# Side-chain changes in a minibinder for a copper-binding protein

The target is a four-helix bundle copper-binding protein from Pseudomonadota.

Target sequence: MPHEAKCPCKSNHEKENDMNRREMLMGVAAAAATITTGRAFAESHEHMDHTHMAHDHVSNPNQKLIDAAADCVSKAQLCLSHCIVSMGKGETDLAACANSASQVEATCATLQKLAALNSKRLAAYAKVAMDICKDCEEECKKTEKHPECKACMEACAACYKECKKLVG

Starting binder sequence: GEERREALKELLWLLEYANDDKMPIGKQLVAAYQAVNAAPDANSAAARRRRQMLQIELVRLYESKHENQQIEARIRRELA

Modelled complex:
Amino acid sequence: MPHEAKCPCKSNHEKENDMNRREMLMGVAAAAATITTGRAFAESHEHMDHTHMAHDHVSNPNQKLIDAAADCVSKAQLCLSHCIVSMGKGETDLAACANSASQVEATCATLQKLAALNSKRLAAYAKVAMDICKDCEEECKKTEKHPECKACMEACAACYKECKKLVG
Amino acid sequence: GEERREALKELLWLLEYANDDKMPIGKQLVAAYQAVNAAPDANSAAARRRRQMLQIELVRLYESKHENQQIEARIRRELA
Repeated sequence: MPHEAKCPCKSNHEKENDMNRREMLMGVAAAAATITTGRAFAESHEHMDHTHMAHDHVSNPNQKLIDAAADCVSKAQLCLSHCIVSMGKGETDLAACANSASQVEATCATLQKLAALNSKRLAAYAKVAMDICKDCEEECKKTEKHPECKACMEACAACYKECKKLVG
Repeated sequence: GEERREALKELLWLLEYANDDKMPIGKQLVAAYQAVNAAPDANSAAARRRRQMLQIELVRLYESKHENQQIEARIRRELA
């Protein structure tokens, strides 16, 4: 009795899971691009036109603070990432800068939102936020030979200055 | 005195031992942090939460290591 059974079934459930993740990312990107492109395309044309911005007198009185806080978030994220990788390579004297940058990232993200919403709690929050920015500026100055620490130091200094203007 | 000198040597040994125990975990956590940042879903809520926890643990770990290294250096100077 010849018994020749070659099972041709090969299940790639692991690859199917990876393919589903890829398809979900492509589907989310396509859906986001469709929805965002429709709204963002119209808004982008209007918002990218600098002459239309000149005709709009509605401005946020906290705009300089909003911009400084946003820059702090960006620079603190880069600084923290750099410090973590460098400490893993043995540069543990970056630890205080990393700690301060982590605090600034969280604090300035909230500061940006409160400033944009013109919260009645903005001044009280800014008083704490400016101290956190000052602490981070001082720690990052000690490690300013690292470009990421220098950039974070400068962003913290600018954010401190805008908070100081608000709270006196 | 001789008793203070022996106590400093004992403290130095404990600090060096504790510091060695942290290095393998630190490297693993840095690799995990880099993997979260490089993943296609790095901006997801779950990835943001994971990154934040890794950042906190890494900062605390390396703060302790740096402080211990400074203490070790002071003890070595006193014993020299």

All structures and outcomes here are computed, not measured in the lab.

## Round 1: L58I

How does predicted affinity respond to L58I in the binder? It rises, and this variant becomes the reference, the design that further changes build on and are compared with.

L58, on binder helix 2, only grazes target I84, whereas isoleucine packs against it. The binder also shifts, bringing its V30 onto I84. Isoleucine branches closer to the backbone than leucine, a shape that may fit this hydrophobic spot better.

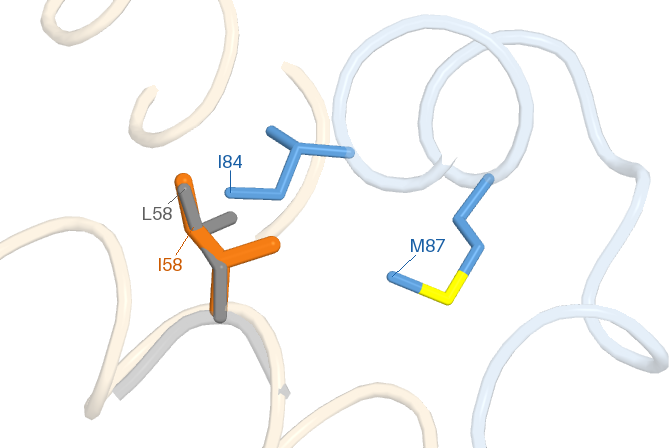
L58I beside target I84 and M87, with the old side chain in gray, the new one in orange and target residues in blue. These views use one predicted model apiece and draw its polar contacts as dashes; a bond that most other predictions lack is treated as absent in the text.

## Round 2: Y33N

Does Y33N retain, exceed or fall short of the reference's predicted binding? It falls far short.

In the reference, Y33 on binder helix 1 lies against target S81 and I84 and hydrogen-bonds to S81. With asparagine, the binder has no reliable placement. The small amide probably cannot replace the ring's reach or packing surface, so Y33 stays.

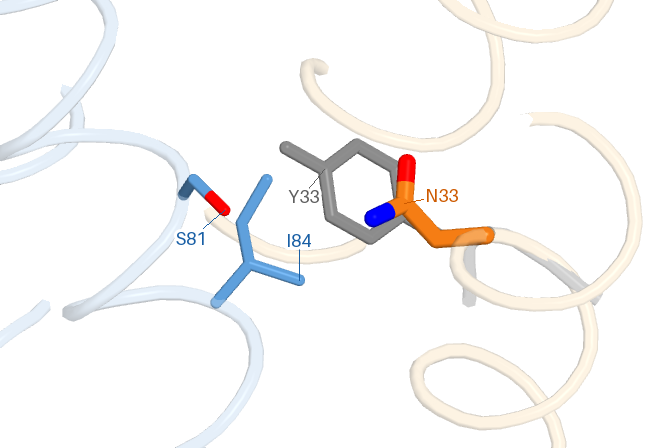
Y33N overlaid on the reference pose, with target S81 and I84.

## Round 3: E63N

Does E63N strengthen the binder's modelled hold on the target? No, predicted binding gets much weaker.

E63, on binder helix 2, rests against target A95 and N99 and forms a hydrogen bond with N99. Asparagine is shorter and uncharged, so it may fail to reproduce that arrangement, though the variant yields no dependable complex to inspect. The reference keeps E63.

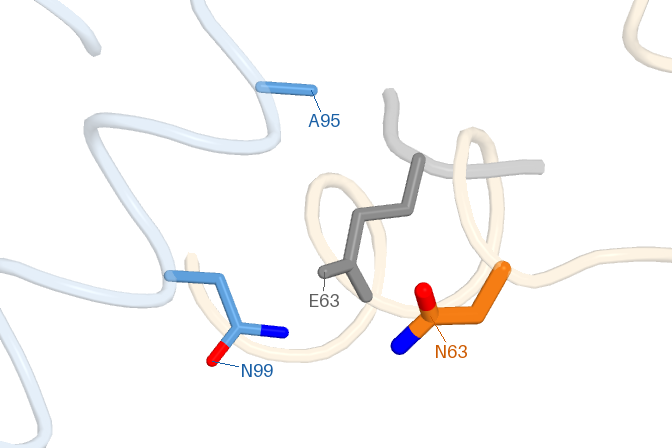
E63N superimposed on the reference pose, near target A95 and N99.

## Round 4: E63R

Is the E63R variant predicted to bind worse than the reference? Yes, far worse, and it is set aside.

Arginine has plenty of reach, but it reverses the charge and donates hydrogen bonds where glutamate accepts them. That could spoil the pairing with target N99. The explanation remains an inference, because the binder's position becomes uncertain.

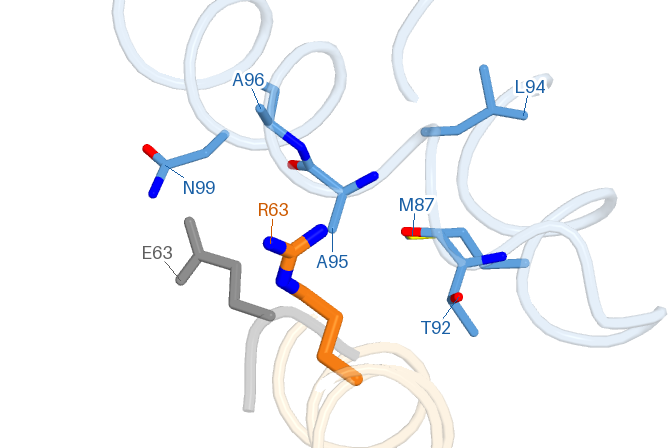
E63R laid onto the reference pose, among target residues including T92, A95 and N99.

## Round 5: E63I

Would E63I be expected to compromise the binder's hold? Yes, severely, so the change is dropped.

Isoleucine could in principle cover the methyl group of target A95, but its side chain cannot take over glutamate's hydrogen bond to target N99. No convincing bound arrangement emerges, suggesting that hydrophobic surface alone is not enough here.

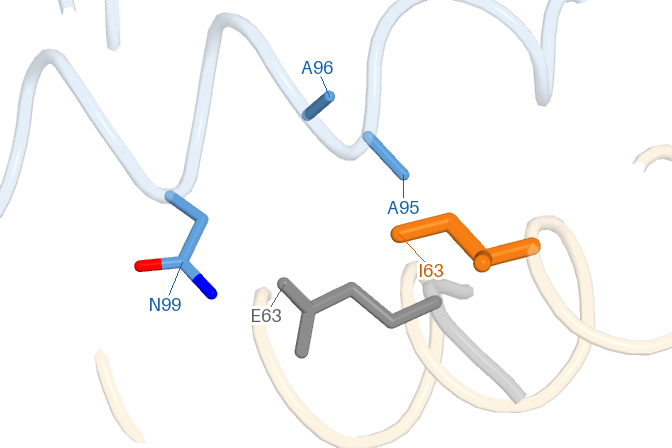
E63I placed on the reference pose, next to target A95 and N99.

## Round 6: Y62W

What happens to predicted affinity with Y62W? It falls sharply, and tyrosine stays.

Y62, on binder helix 2, nestles against target M87, G88 and T92. Glycine has no side chain, which lets a ring approach the backbone closely. Tryptophan is also aromatic, but its larger double ring may not fit that surface, and the binder finds no well-defined position.

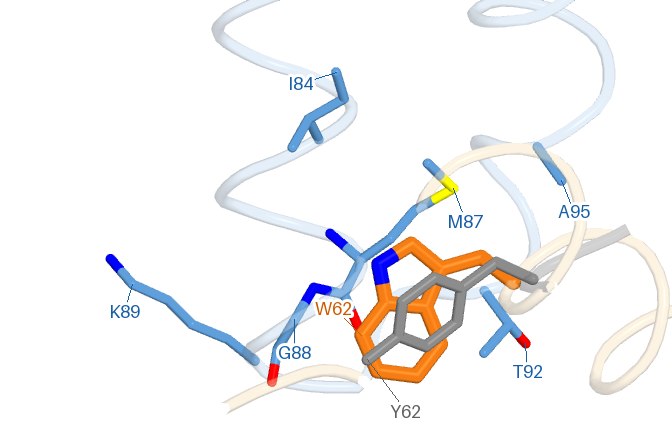
Y62W overlaid on the reference pose, with target residues including M87, G88 and T92.

## Round 7: E63M

Does E63M match, beat or trail the reference in predicted binding? It trails by a wide margin and is not kept.

Methionine is flexible and close to glutamate in length, yet it gives no trustworthy complex. With asparagine, arginine and isoleucine also faring badly, the site at target A95 and N99 seems to need glutamate's combination of reach and a charged hydrogen-bond acceptor.

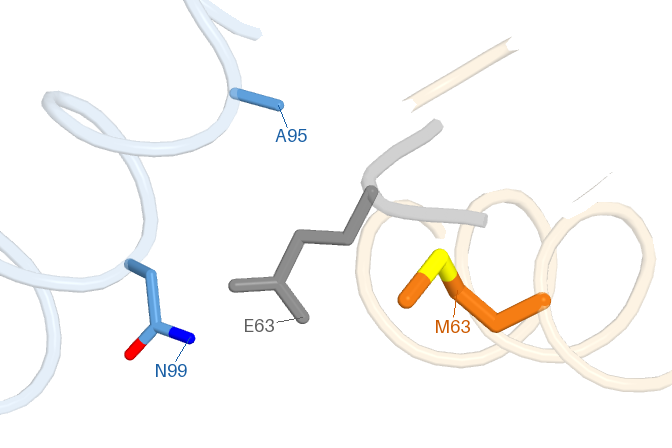
E63M superimposed on the reference pose, beside target A95 and N99.

## Round 8: V59F

Does V59F tighten the binder's computed grip? No, predicted binding weakens greatly.

V59, on binder helix 2, sits against target A98 and N99. Phenylalanine keeps the position hydrophobic but adds a large, rigid ring. Crowding is a plausible cause, although the modelled complex is too uncertain to confirm it. Valine remains.

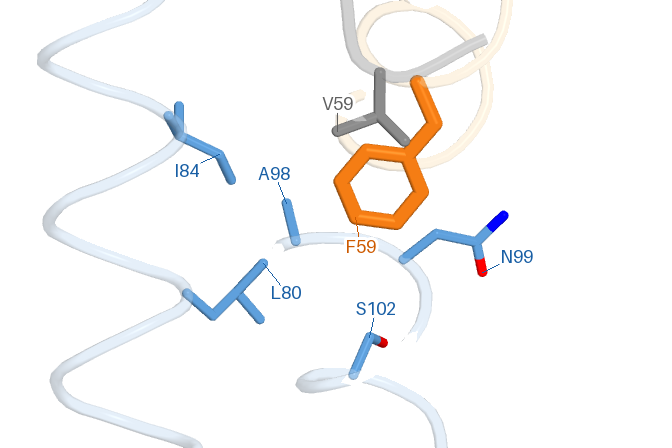
V59F with nearby target residues, including A98, N99 and S102.

## Round 9: Y62H

Is Y62H worse than the reference in modelled binding? Yes, much worse, so Y62 is retained.

Histidine offers a smaller, more polar ring where tyrosine meets target M87, G88 and T92, and the binder can no longer be placed with confidence. Since tryptophan also does poorly, tyrosine's particular size and shape appear to matter more than aromatic character alone.

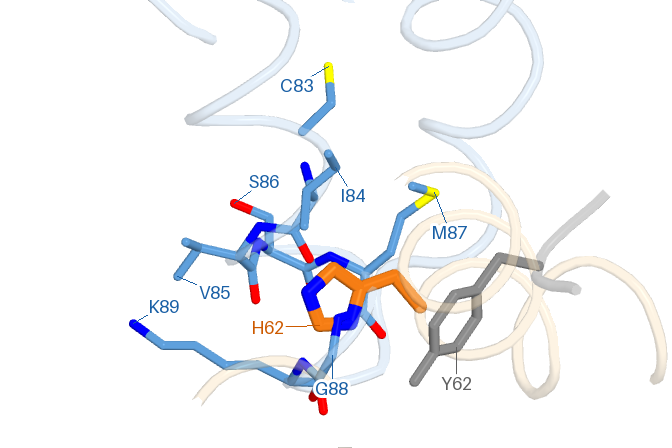
Y62H laid onto the reference pose, alongside the target stretch from C83 to K89.

## Round 10: V59N

Is V59N likely to undermine the binder's hold? Yes, the predicted loss is large, and the reference stands.

Asparagine is near valine in size, but puts a polar amide where hydrocarbon meets target A98 and N99. The bound arrangement is left unresolved. Read together with V59F, this suggests that the position needs a side chain both compact and nonpolar.

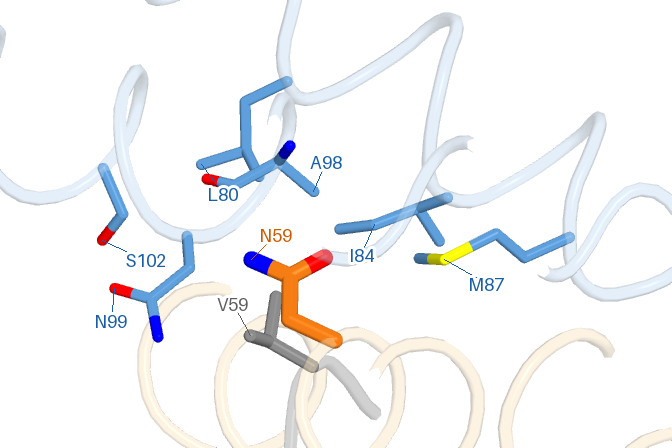
V59N placed on the reference pose, with target residues including I84, A98 and N99.

## Round 11: A7R

How does A7R affect predicted affinity? It holds about steady, and the change is not carried forward.

Position 7 lies on binder helix 1, where neither alanine nor arginine makes lasting contact with the target. The binder's placement shifts, but the added bulk and charge seem to be tolerated because they lie outside the interface.

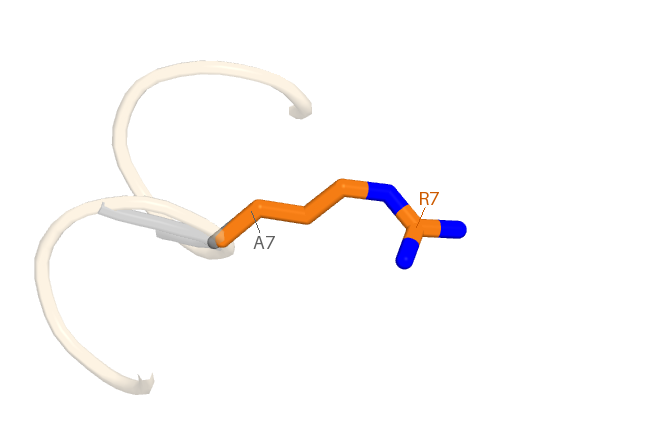
A7R with the old binder laid onto the new pose and no target residue close enough to draw.

## Round 12: K65V

Does K65V retain, exceed or fall short of the reference's computed binding? It far exceeds it, and the design with L58I and K65V becomes the reference.

At this position on binder helix 2, both lysine and valine pack against target T92. The binder repositions, and its Y33 stops packing against target S81. A compact, uncharged side chain may suit threonine's methyl group better than a long, flexible one, but the contacts alone do not explain so large a gain.

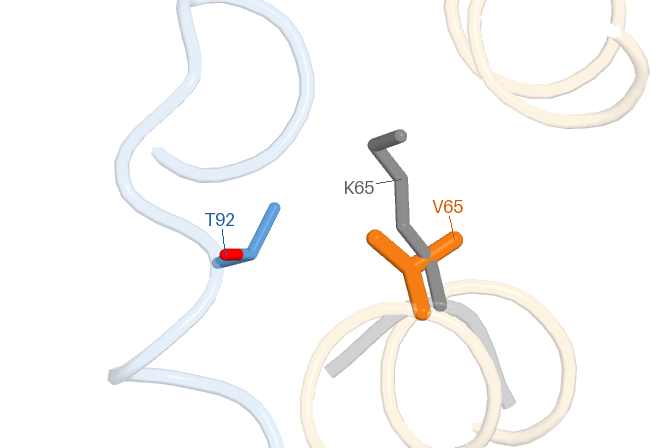
K65V next to target T92.

## Round 13: H66N

Does H66N strengthen the predicted hold on the target? No, it stays roughly where it was, and H66 is kept.

Histidine, on binder helix 2, touches target T92 and D93. With asparagine, the binder shifts and this position keeps only T92. The contact with D93 therefore appears to contribute little, or the shift makes up for its loss.

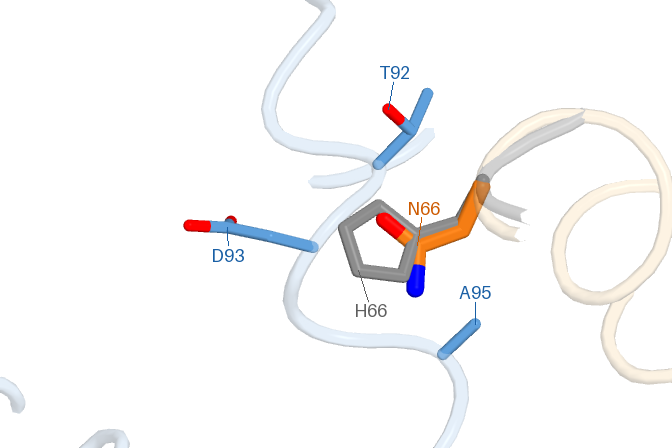
H66N near target T92, D93 and A95.

## Round 14: Y33N

With V65 now in place, is Y33N predicted to bind worse than the reference? Yes, far worse again, so tyrosine stays.

Binder Y33 now packs only against target I84, yet asparagine still leaves the complex without a reliable structure. This points to the ring itself, more than the earlier hydrogen bond to target S81, as the likely important feature.

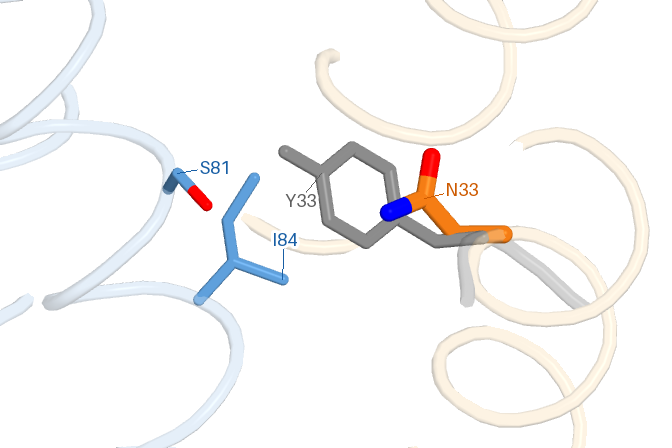
Y33N overlaid on the current reference pose, with target S81 and I84.

## Round 15: Y17L

Would Y17L be expected to loosen the binder's hold? Probably not: predicted binding is about the same, and the reference is unchanged.

Neither tyrosine nor leucine at this spot on binder helix 1 consistently touches the target, although the pose moves. Unlike binder Y33 and Y62, this tyrosine seems replaceable, presumably because it has no partner across the interface.

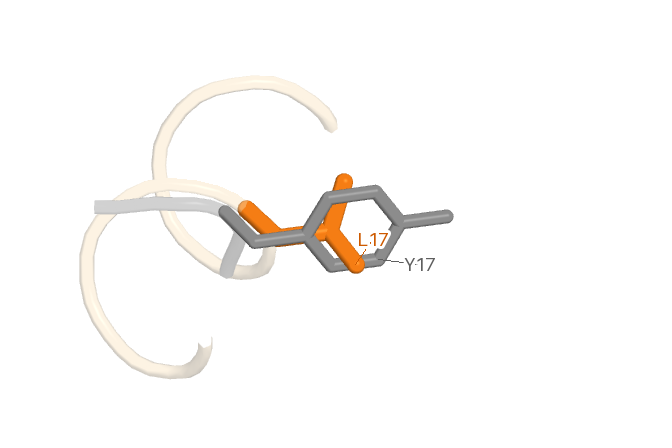
Y17L, with no target residue near enough to be shown.

## Round 16: Q55L

What does Q55L do to predicted affinity? It falls, so glutamine is retained.

Q55, on binder helix 2, lies against target L80 and I84, and leucine does the same. However, the binder shifts and its Y62 loses contact with target G88. Leucine looks a natural match for these hydrophobic neighbours, but its shape may disturb the fit farther along the helix.

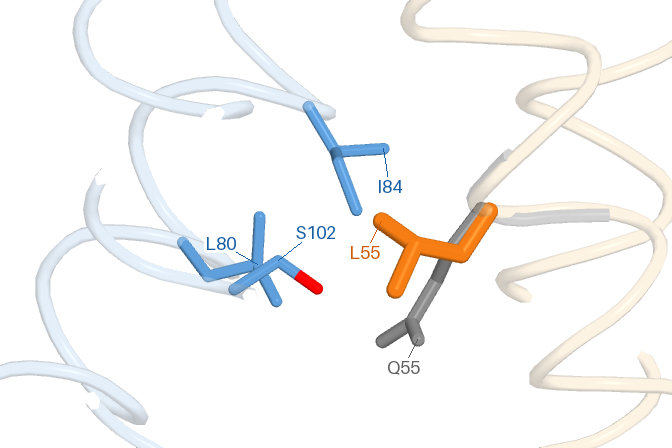
Q55L with the old binder laid onto the new pose, near target L80, I84 and S102.

## The best design and what the target wants

The best design in the series carries L58I and K65V. Its predicted binding is far better than that of the starting design, and its interface is modelled with confidence.

Final binder sequence: GEERREALKELLWLLEYANDDKMPIGKQLVAAYQAVNAAPDANSAAARRRRQMLQIEIVRLYESVHENQQIEARIRRELA

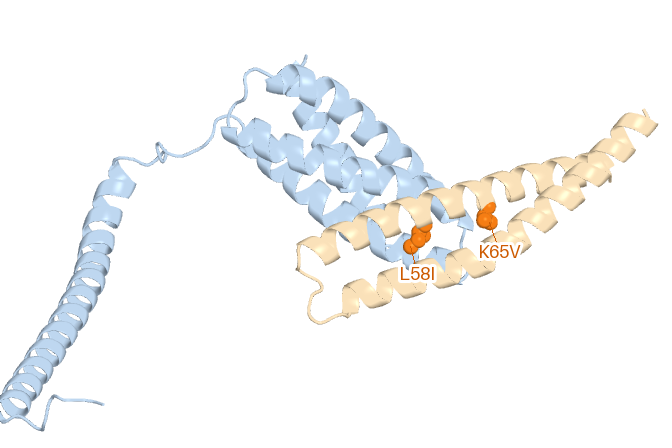
The whole final complex, with the target in pale blue, the binder in pale orange and the changed side chains I58 and V65 as orange spheres.

The predictions favor a binder that surrounds target I84, using V30 and the Y33 ring from helix 1 and Q55 and I58 from helix 2. Shape seems to count as much as hydrophobicity here: isoleucine is preferred to leucine at 58, and so is glutamine at 55.

Farther along binder helix 2, they favor compact, nonpolar V59 against target A98 and N99, tyrosine at 62 across target M87, G88 and T92, and glutamate at 63 hydrogen-bonded to target N99. Beside target T92, which also hydrogen-bonds with binder Q69, valine does much better than lysine at binder position 65. Binder positions 7, 17 and 66 tolerate the changes tried, without clear gain.

The changes to avoid are trading the Y33 ring for a small amide, making position 59 bulky or polar, swapping Y62 for another ring, and replacing E63. Every such variant tried brings a large loss in predicted binding.